The target is an ArsR family transcriptional regulator from the PVC group: MPDPDELARILRVLSVGTRVRIIQLLKGRALCVNALAARLDVTQGAVSQHLRILRDSGWVTAEKRGYFVHYRLNPDALAHCRALVEELLQVPDAPGCSPAGGVSKSVPEKNVAERSEPCAKKPKAARGRKN

The starting design is a 94-residue minibinder: QSILDIVFERLMQVEAPPPKSPEEYKERLRKALGKIIDDLERYARRHGASENLKQIIKDLKGIKKEVDKQENPSFEEIEKKINEVYGILQRLRQ

Folding the sequences together gives this model.
């Protein structure tokens, strides 16, 4: 059962596009402010402010590596956020979305949405485009 | 995928996974610079080279030469070079 205030605080961090882009860039690597600012084309001051928010919220950790501080994702924060969001979005179960279980439908019709596949297929942008 | 995206990704790969020694860090940077320079030279051949692009390639070659000659590197020295490269690549946006 996710604490709604905790989840909202965590998700509020993701409500700013620049912070999402920082998280994306930090997947699998640690980067300093200069690298993030250059890649995102924003000022180092702006990146530093976003990194402070990310650090204070537990999304990133800082490590001093030589002359510069490098930031990396906190894998515990990633797992925690994923678990909370998954819990929030979990539909109680399939019987809850089909009243046919307890309903006597007098018609042998076949309306059918047959074998419904998992309905969460995101509408994929056709990723098949190549140059 | 823009030339900018390609060359930034090559540089960011230098950090993944964290290097275990300054020598490994240096070698990764050296290789990334070689690939970045190659990408930019190919781009210039296909699209024409502005004066800005020519200067960027020249500056990157200069840094690669310095990295090639670096003996007994420290993490700090390589990190400083990496940050110089980020600054040079930023100029591609000009």

The site has two neighbouring parts. One is a largely helical surface where the target's Leu25, Leu31, Ala35 and Ala38 offer nonpolar contact among the charges of Arg29, Arg39 and Asp41. The other is the target's loop from Arg65 to Phe68, with His70 on the following strand. The binder meets them mainly through helices 1 and 4. All structures and binding effects here are computed, not measured in a laboratory.

## Round 1: F8W/E9Q/E15Q

The predicted outcome of F8W/E9Q/E15Q for engagement of the target is a large loss, so the starting design remains the running best. There, the binder's Phe8 rests on target Ala38 and Arg39, while its Glu9 and Glu15 form salt bridges with target Arg29 and Arg65, respectively. The variant cannot be placed reliably. Glutamine gives up the charge pairing and tryptophan needs more room, and either could matter.

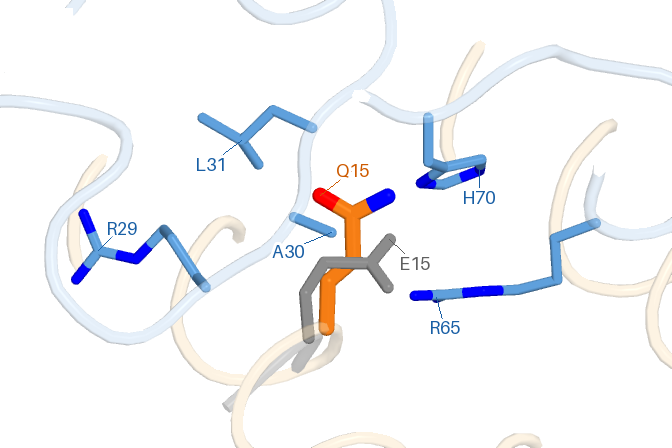
E15Q overlaid on the earlier pose near target Leu31 and Arg65, with the old side chain gray, the new one orange and target residues blue. Each close-up shows one of several predicted models, with close polar atoms joined by dashes; the text goes by what most predictions agree on, which may be fewer bonds.

## Round 2: E79M/Y86L

Given E79M/Y86L, the binder is expected to bind the target far worse, and neither change is kept. Its Glu79 hydrogen-bonds to the backbone of target Tyr67, and its Tyr86 covers target Ala35 and Ala38. No dependable pose emerges afterwards, perhaps because methionine cannot replace that bond and leucine lacks the ring's broad face.

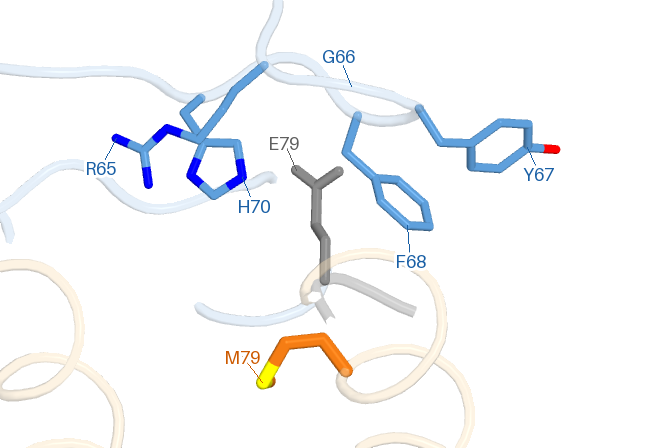
E79M overlaid on the earlier pose, beside target Tyr67, Phe68 and His70.

## Round 3: E15H/Y25I

After E15H/Y25I, the binder is predicted to hold the target more tightly, and this variant becomes the running best. His15 gives up the glutamate's contacts with target Leu31 and Arg65 and only grazes target Gly28 to Ala30. On helix 2, Ile25 loses the tyrosine's faint touch on the target, while binder Glu76 gains contact with target Phe68. These contacts do not readily explain the improvement.

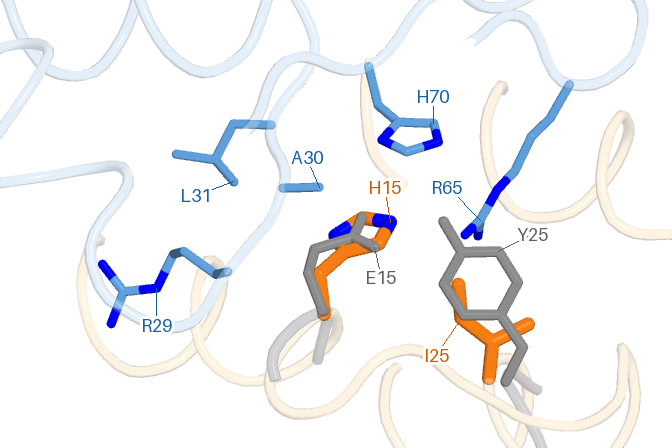
E15H and Y25I, with target Arg29, Leu31, Arg65 and His70.

## Round 4: F75D/L89I

Modelling suggests that, upon F75D/L89I, the binder gains affinity, and both changes carry forward. Neither helix 4 position has a lasting target contact beforehand, and Ile89 still has none. Asp75, however, forms a salt bridge with target Arg65, which binder Ile25 now also touches. The new charge pair is a plausible cause, though the changes are not tested separately.

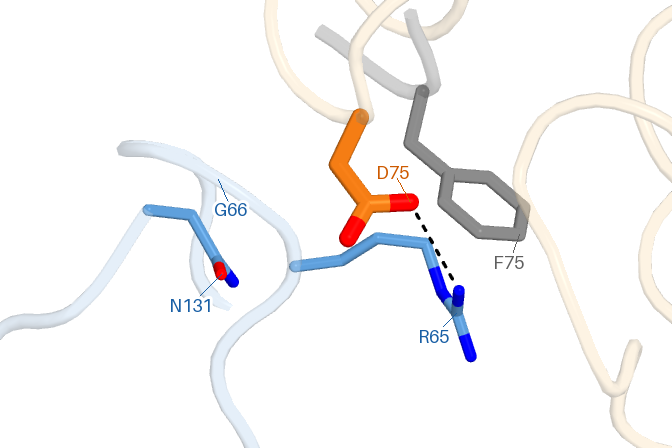
F75D beside target Arg65 and Gly66.

## Round 5: M12W/P19Q

With M12W/P19Q, the binder's modelled grip is far worse, and the running best stands. Its Met12, on helix 1, nestles among target Leu25, Arg29, Leu31 and Arg39, while its loop residue Pro19 lies against target Arg65 and accepts a backbone hydrogen bond from it. The variant has no trustworthy pose. Tryptophan may crowd a space suited to a flexible chain, and losing proline may loosen the loop.

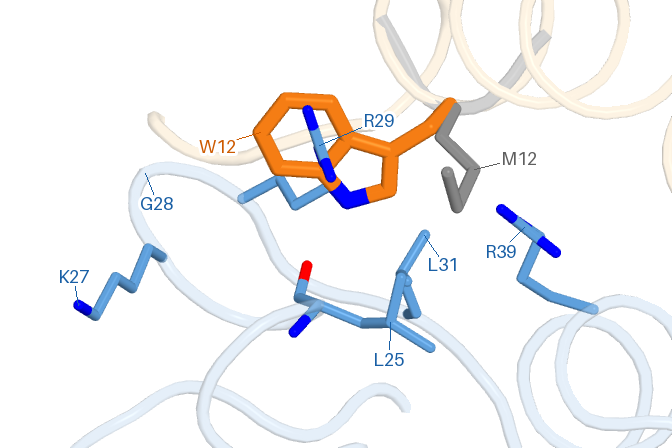
M12W overlaid on the earlier pose, among target Leu25, Arg29, Leu31 and Arg39.

## Round 6: M12E/P19L

The M12E/P19L variant is predicted to bind less avidly than the running best and is set aside. The binder shifts, with Glu12 pairing with target Arg29 and Arg39 but lacking methionine's contact with target Leu25. Binder Leu19 still touches target Arg65, without the backbone hydrogen bond, and binder Ile25 and Asp75 stop packing against that arginine. The new salt bridges apparently do not repay these losses.

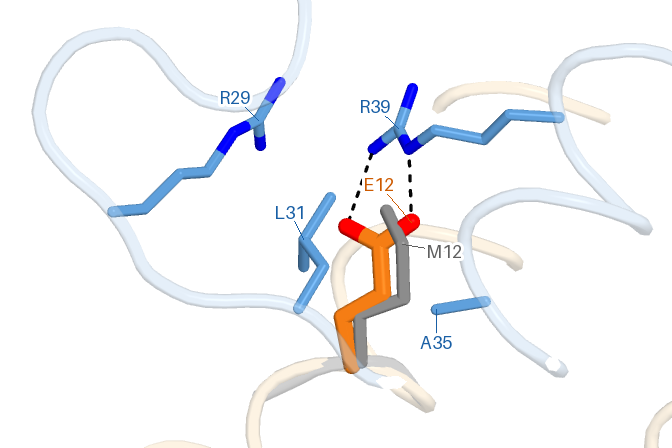
M12E with the old binder overlaid on the new pose, near target Arg29, Leu31, Ala35 and Arg39.

## Round 7: E76Q/Y86I

The computed outcome of E76Q/Y86I for target engagement is a large loss, so both changes are dropped. In the running best, Glu76 hydrogen-bonds to the backbone of target Tyr67, and binder Tyr86 lies across target Ala35 and Ala38. The variant's placement is uncertain. As in round 2, a branched side chain may cover the alanines poorly, but the lost charge at position 76 could also contribute.

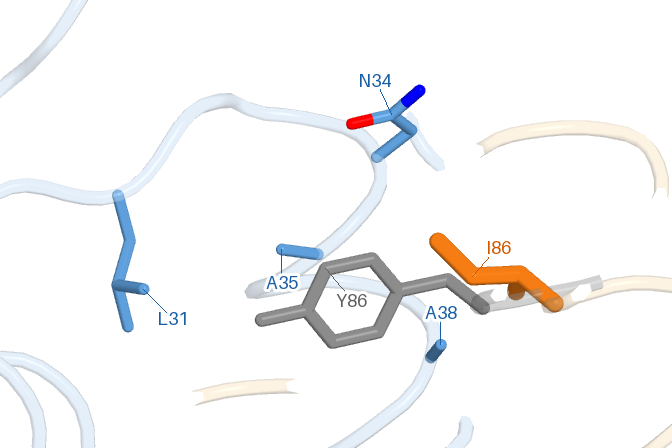
Y86I near target Ala35 and Ala38.

## Round 8: M12H/A16S

If the binder is given M12H/A16S, it is expected to bind much worse, so the running best is unchanged. The changes affect Met12 and the nearby loop residue Ala16, both of which lean on target Arg29, and no convincing complex results. Both replacements are more polar, which may suit the target's leucines and the hydrocarbon stems of its arginines poorly.

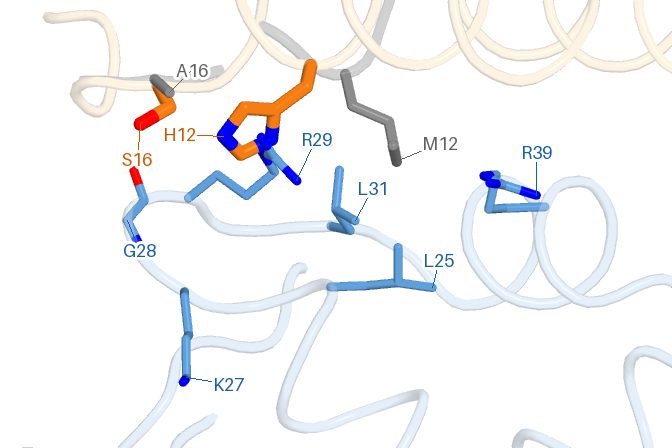
M12H and A16S overlaid on the earlier pose, near target Leu25, Arg29 and Leu31.

## Round 9: D75W/R93Y

After D75W/R93Y, the modelled hold on the target is far looser, and the variant is discarded. Trp75 trades the salt bridge with target Arg65 for contact with target Tyr67 and Phe68. Binder Tyr93 keeps the arginine's hydrogen bond to the target backbone at Arg39 but loses the one at Ala38. The pose also moves, drawing binder Met12 off target Leu25, Arg29 and Arg39, which may cost more than the aromatic contacts return.

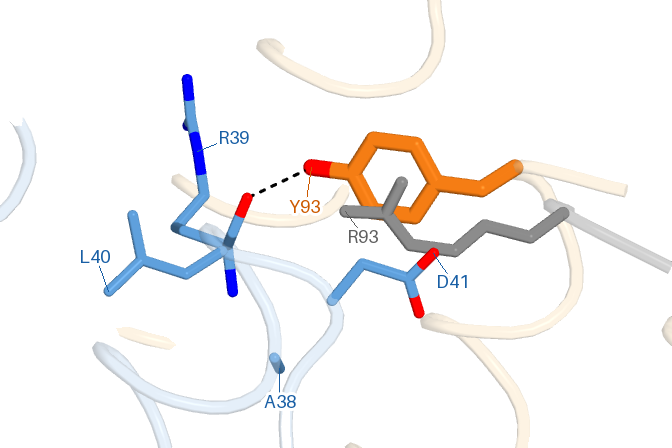
R93Y beside target Ala38, Arg39 and Asp41.

## Round 10: N83T/Q90I/R93Y

Modelling suggests that N83T/Q90I/R93Y costs the binder much of its affinity, and none of it is kept. Along helix 4, Asn83 sits against target Asn34 and Phe68, binder Gln90 hydrogen-bonds to target Asp41, and binder Arg93 bonds to the target backbone. The variant finds no reliable pose. Disrupting this polar row is a reasonable explanation, but no single change can be blamed.

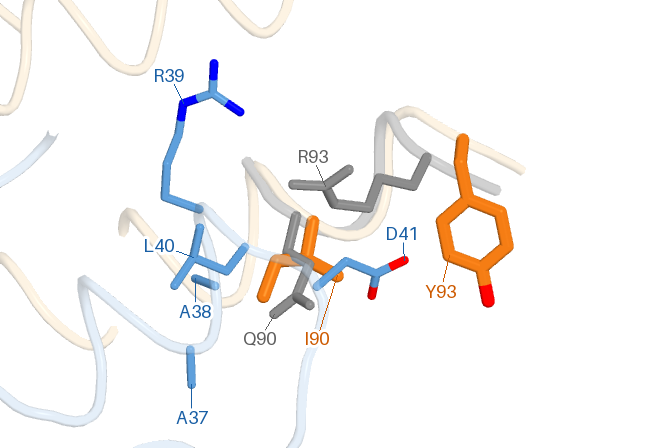
R93Y and Q90I overlaid on the earlier pose, near target Ala38, Arg39 and Asp41.

## Round 11: M12L/Q90L

With M12L/Q90L, the binder is predicted to grip far worse, leaving the running best in place. The new contacts cannot be assigned with confidence. Leu12 remains nonpolar, but is shorter and branched, so it may not span target Leu25 and Leu31 as methionine does. Binder Leu90 also removes a polar group near target Asp41.

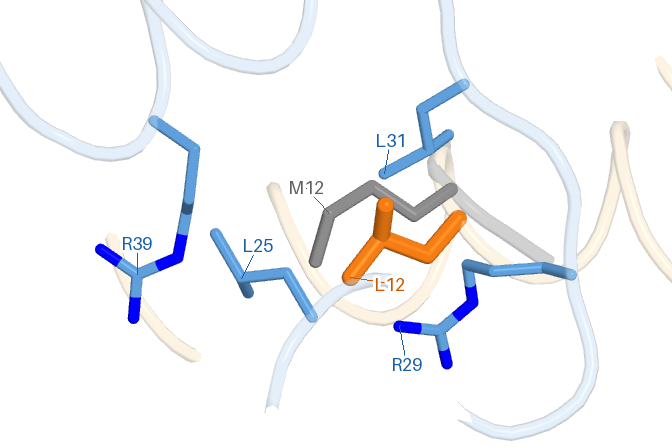
M12L overlaid on the earlier pose, among target Leu25, Arg29, Leu31 and Arg39.

## Round 12: E9D/E77I/E79D

The E9D/E77I/E79D variant is expected to bind more avidly and becomes the running best. Asp9 moves its salt bridge from target Arg29 to Arg39, while binder position 77 stays off the interface. Asp79 gives up the glutamate's salt bridge with target Arg65, keeps a hydrogen bond to target His70, and adds bonds to the target backbone at Tyr67 and Phe68. The shorter acid may fit this loop's amide groups better, though its effect is not isolated. Binder His15 and Lys80 also gain contact with target Leu31 and Tyr67, respectively, as binder Ile25 and Asp75 ease away from target Arg65.

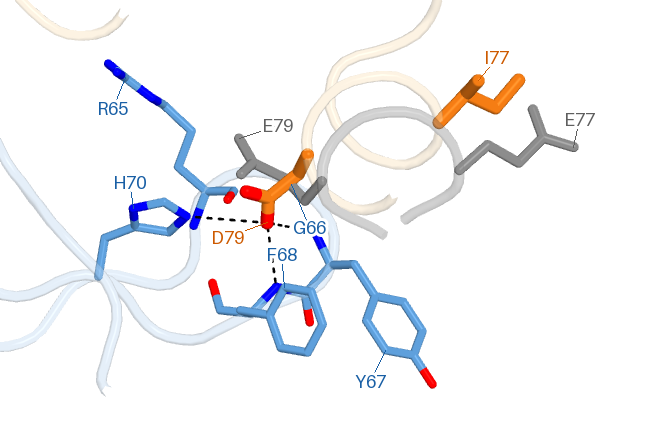
E79D and E77I, with target Arg65 to Phe68 and His70.

## Round 13: A16L/E76M/N83D

For A16L/E76M/N83D, the predicted outcome is a large loss of engagement, and the changes are dropped. Beforehand, binder Ala16 only brushes the target, while binder Glu76 meets target Gly66 and Tyr67, and binder Asn83 meets target Asn34 and Phe68. No clear pose remains. Asp83 may be costly because it places a charge against an aromatic ring and near the binder's own Asp79, but the other changes could matter as much.

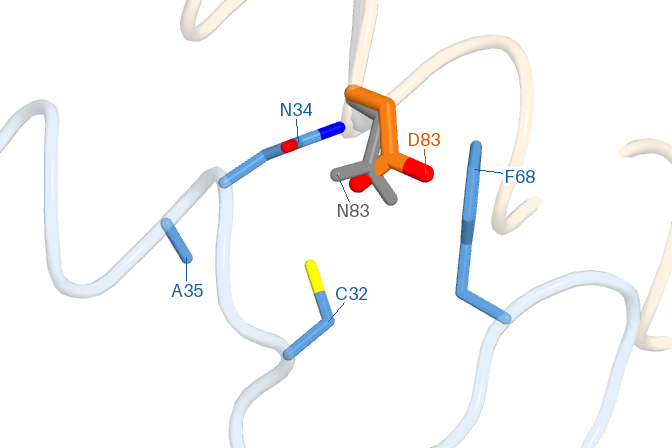
N83D overlaid on the earlier pose, beside target Asn34 and Phe68.

## Round 14: M12N/D79E/Q90L

Given M12N/D79E/Q90L, the binder is expected to bind far worse, so the running best stays. With no credible pose, the cause can only be inferred. Asn12 offers little nonpolar surface to target Leu25 and Leu31, binder Glu79 may overshoot the loop backbone that aspartate bonds to, and binder Leu90 replaces a glutamine resting on target Ala38.

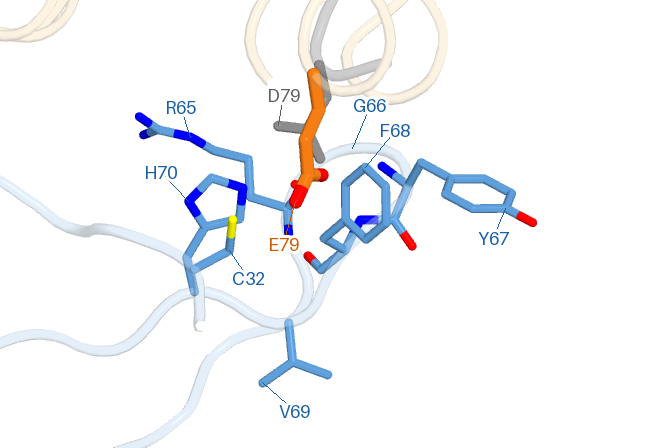
D79E overlaid on the earlier pose, near target Gly66, Tyr67, Phe68 and His70.

## Round 15: D75E/D79E/N83E

After D75E/D79E/N83E, the binder is computed to hold on much more loosely, and the variant is not kept. Its Glu75 forms a salt bridge with target Arg65, which the aspartate now only skims, and its Glu83 adds a hydrogen bond to target Asn34. Binder Glu79 still bonds to target His70 but loses the backbone bonds to target Tyr67 and Phe68. Together with round 12, this suggests that a close fit to the loop is worth more than extra side-chain pairings.

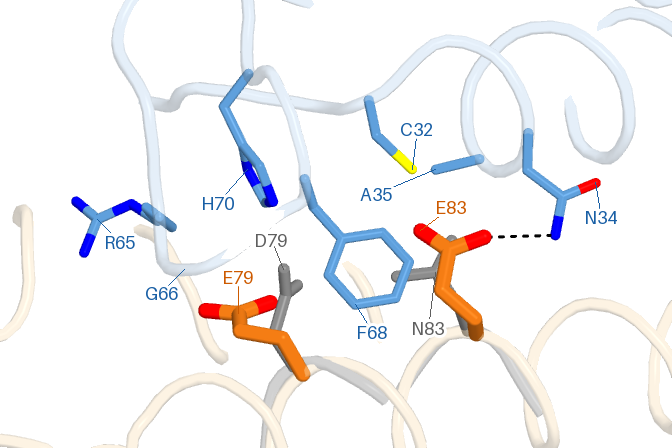
D79E and N83E, with target Asn34, Arg65, Phe68 and His70.

## Round 16: A16I/K80R/Q90I

Modelling suggests that, upon A16I/K80R/Q90I, affinity falls sharply, and the running best is retained. In that design, Ala16 lies at the interface's edge, Lys80 rests on target Tyr67 and Gln90 on target Ala38. The variant cannot be positioned with any certainty. Isoleucine's branching may fit poorly, but these modest contacts leave the size of the loss unexplained.

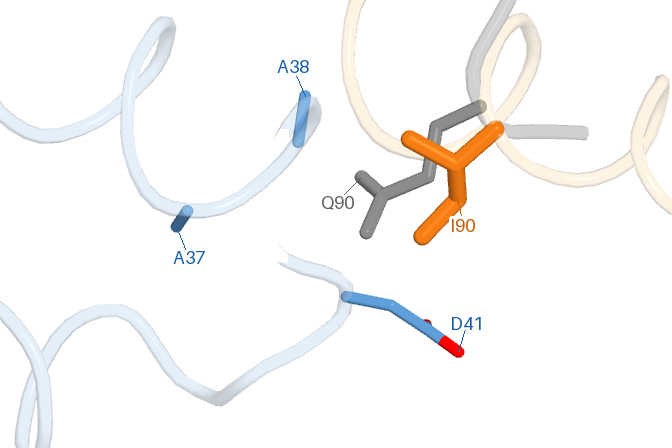
Q90I beside target Ala37, Ala38 and Asp41.

## What the target wants

The overall best design comes from round 12 and carries E9D/E15H/Y25I/F75D/E77I/E79D/L89I. It has a confidently modelled interface and is predicted to bind far better than the start.

Its sequence is: QSILDIVFDRLMQVHAPPPKSPEEIKERLRKALGKIIDDLERYARRHGASENLKQIIKDLKGIKKEVDKQENPSDEIIDKKINEVYGIIQRLRQ

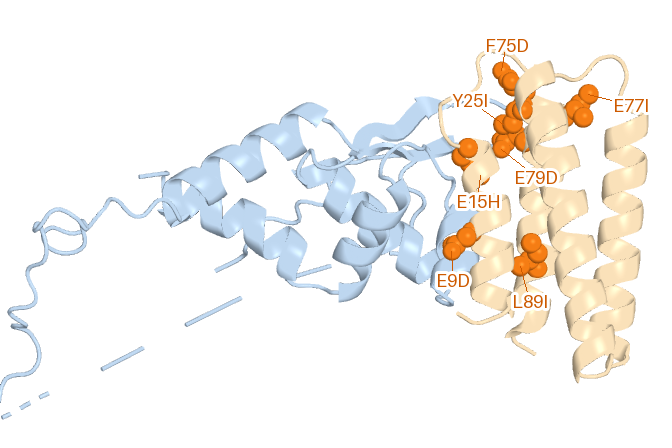
The final complex, with the target pale blue, the binder pale orange and side chains that differ from the start as orange spheres.

On helix 1, the predictions favor the acids Asp5 and Asp9 facing target Arg39, Phe8 over target Ala38, and a flexible, nonpolar Met12 reaching target Leu25 and Leu31. On helix 4, they favor a short acid at position 79 bonding to the target loop's backbone, flanked by Glu76 and Lys80. Further along, they favor a neutral Asn83, an aromatic Tyr86 over the target's alanines, and polar Gln90 and Arg93 near target Asp41.

The predictions argue against replacing binder Met12 or Pro19, lengthening Asp79, making position 83 acidic, or putting leucine or isoleucine at 86 or 90, although each is tested only alongside other changes. They also discourage adding salt bridges at the expense of nonpolar packing or hydrogen bonds to the target's backbone.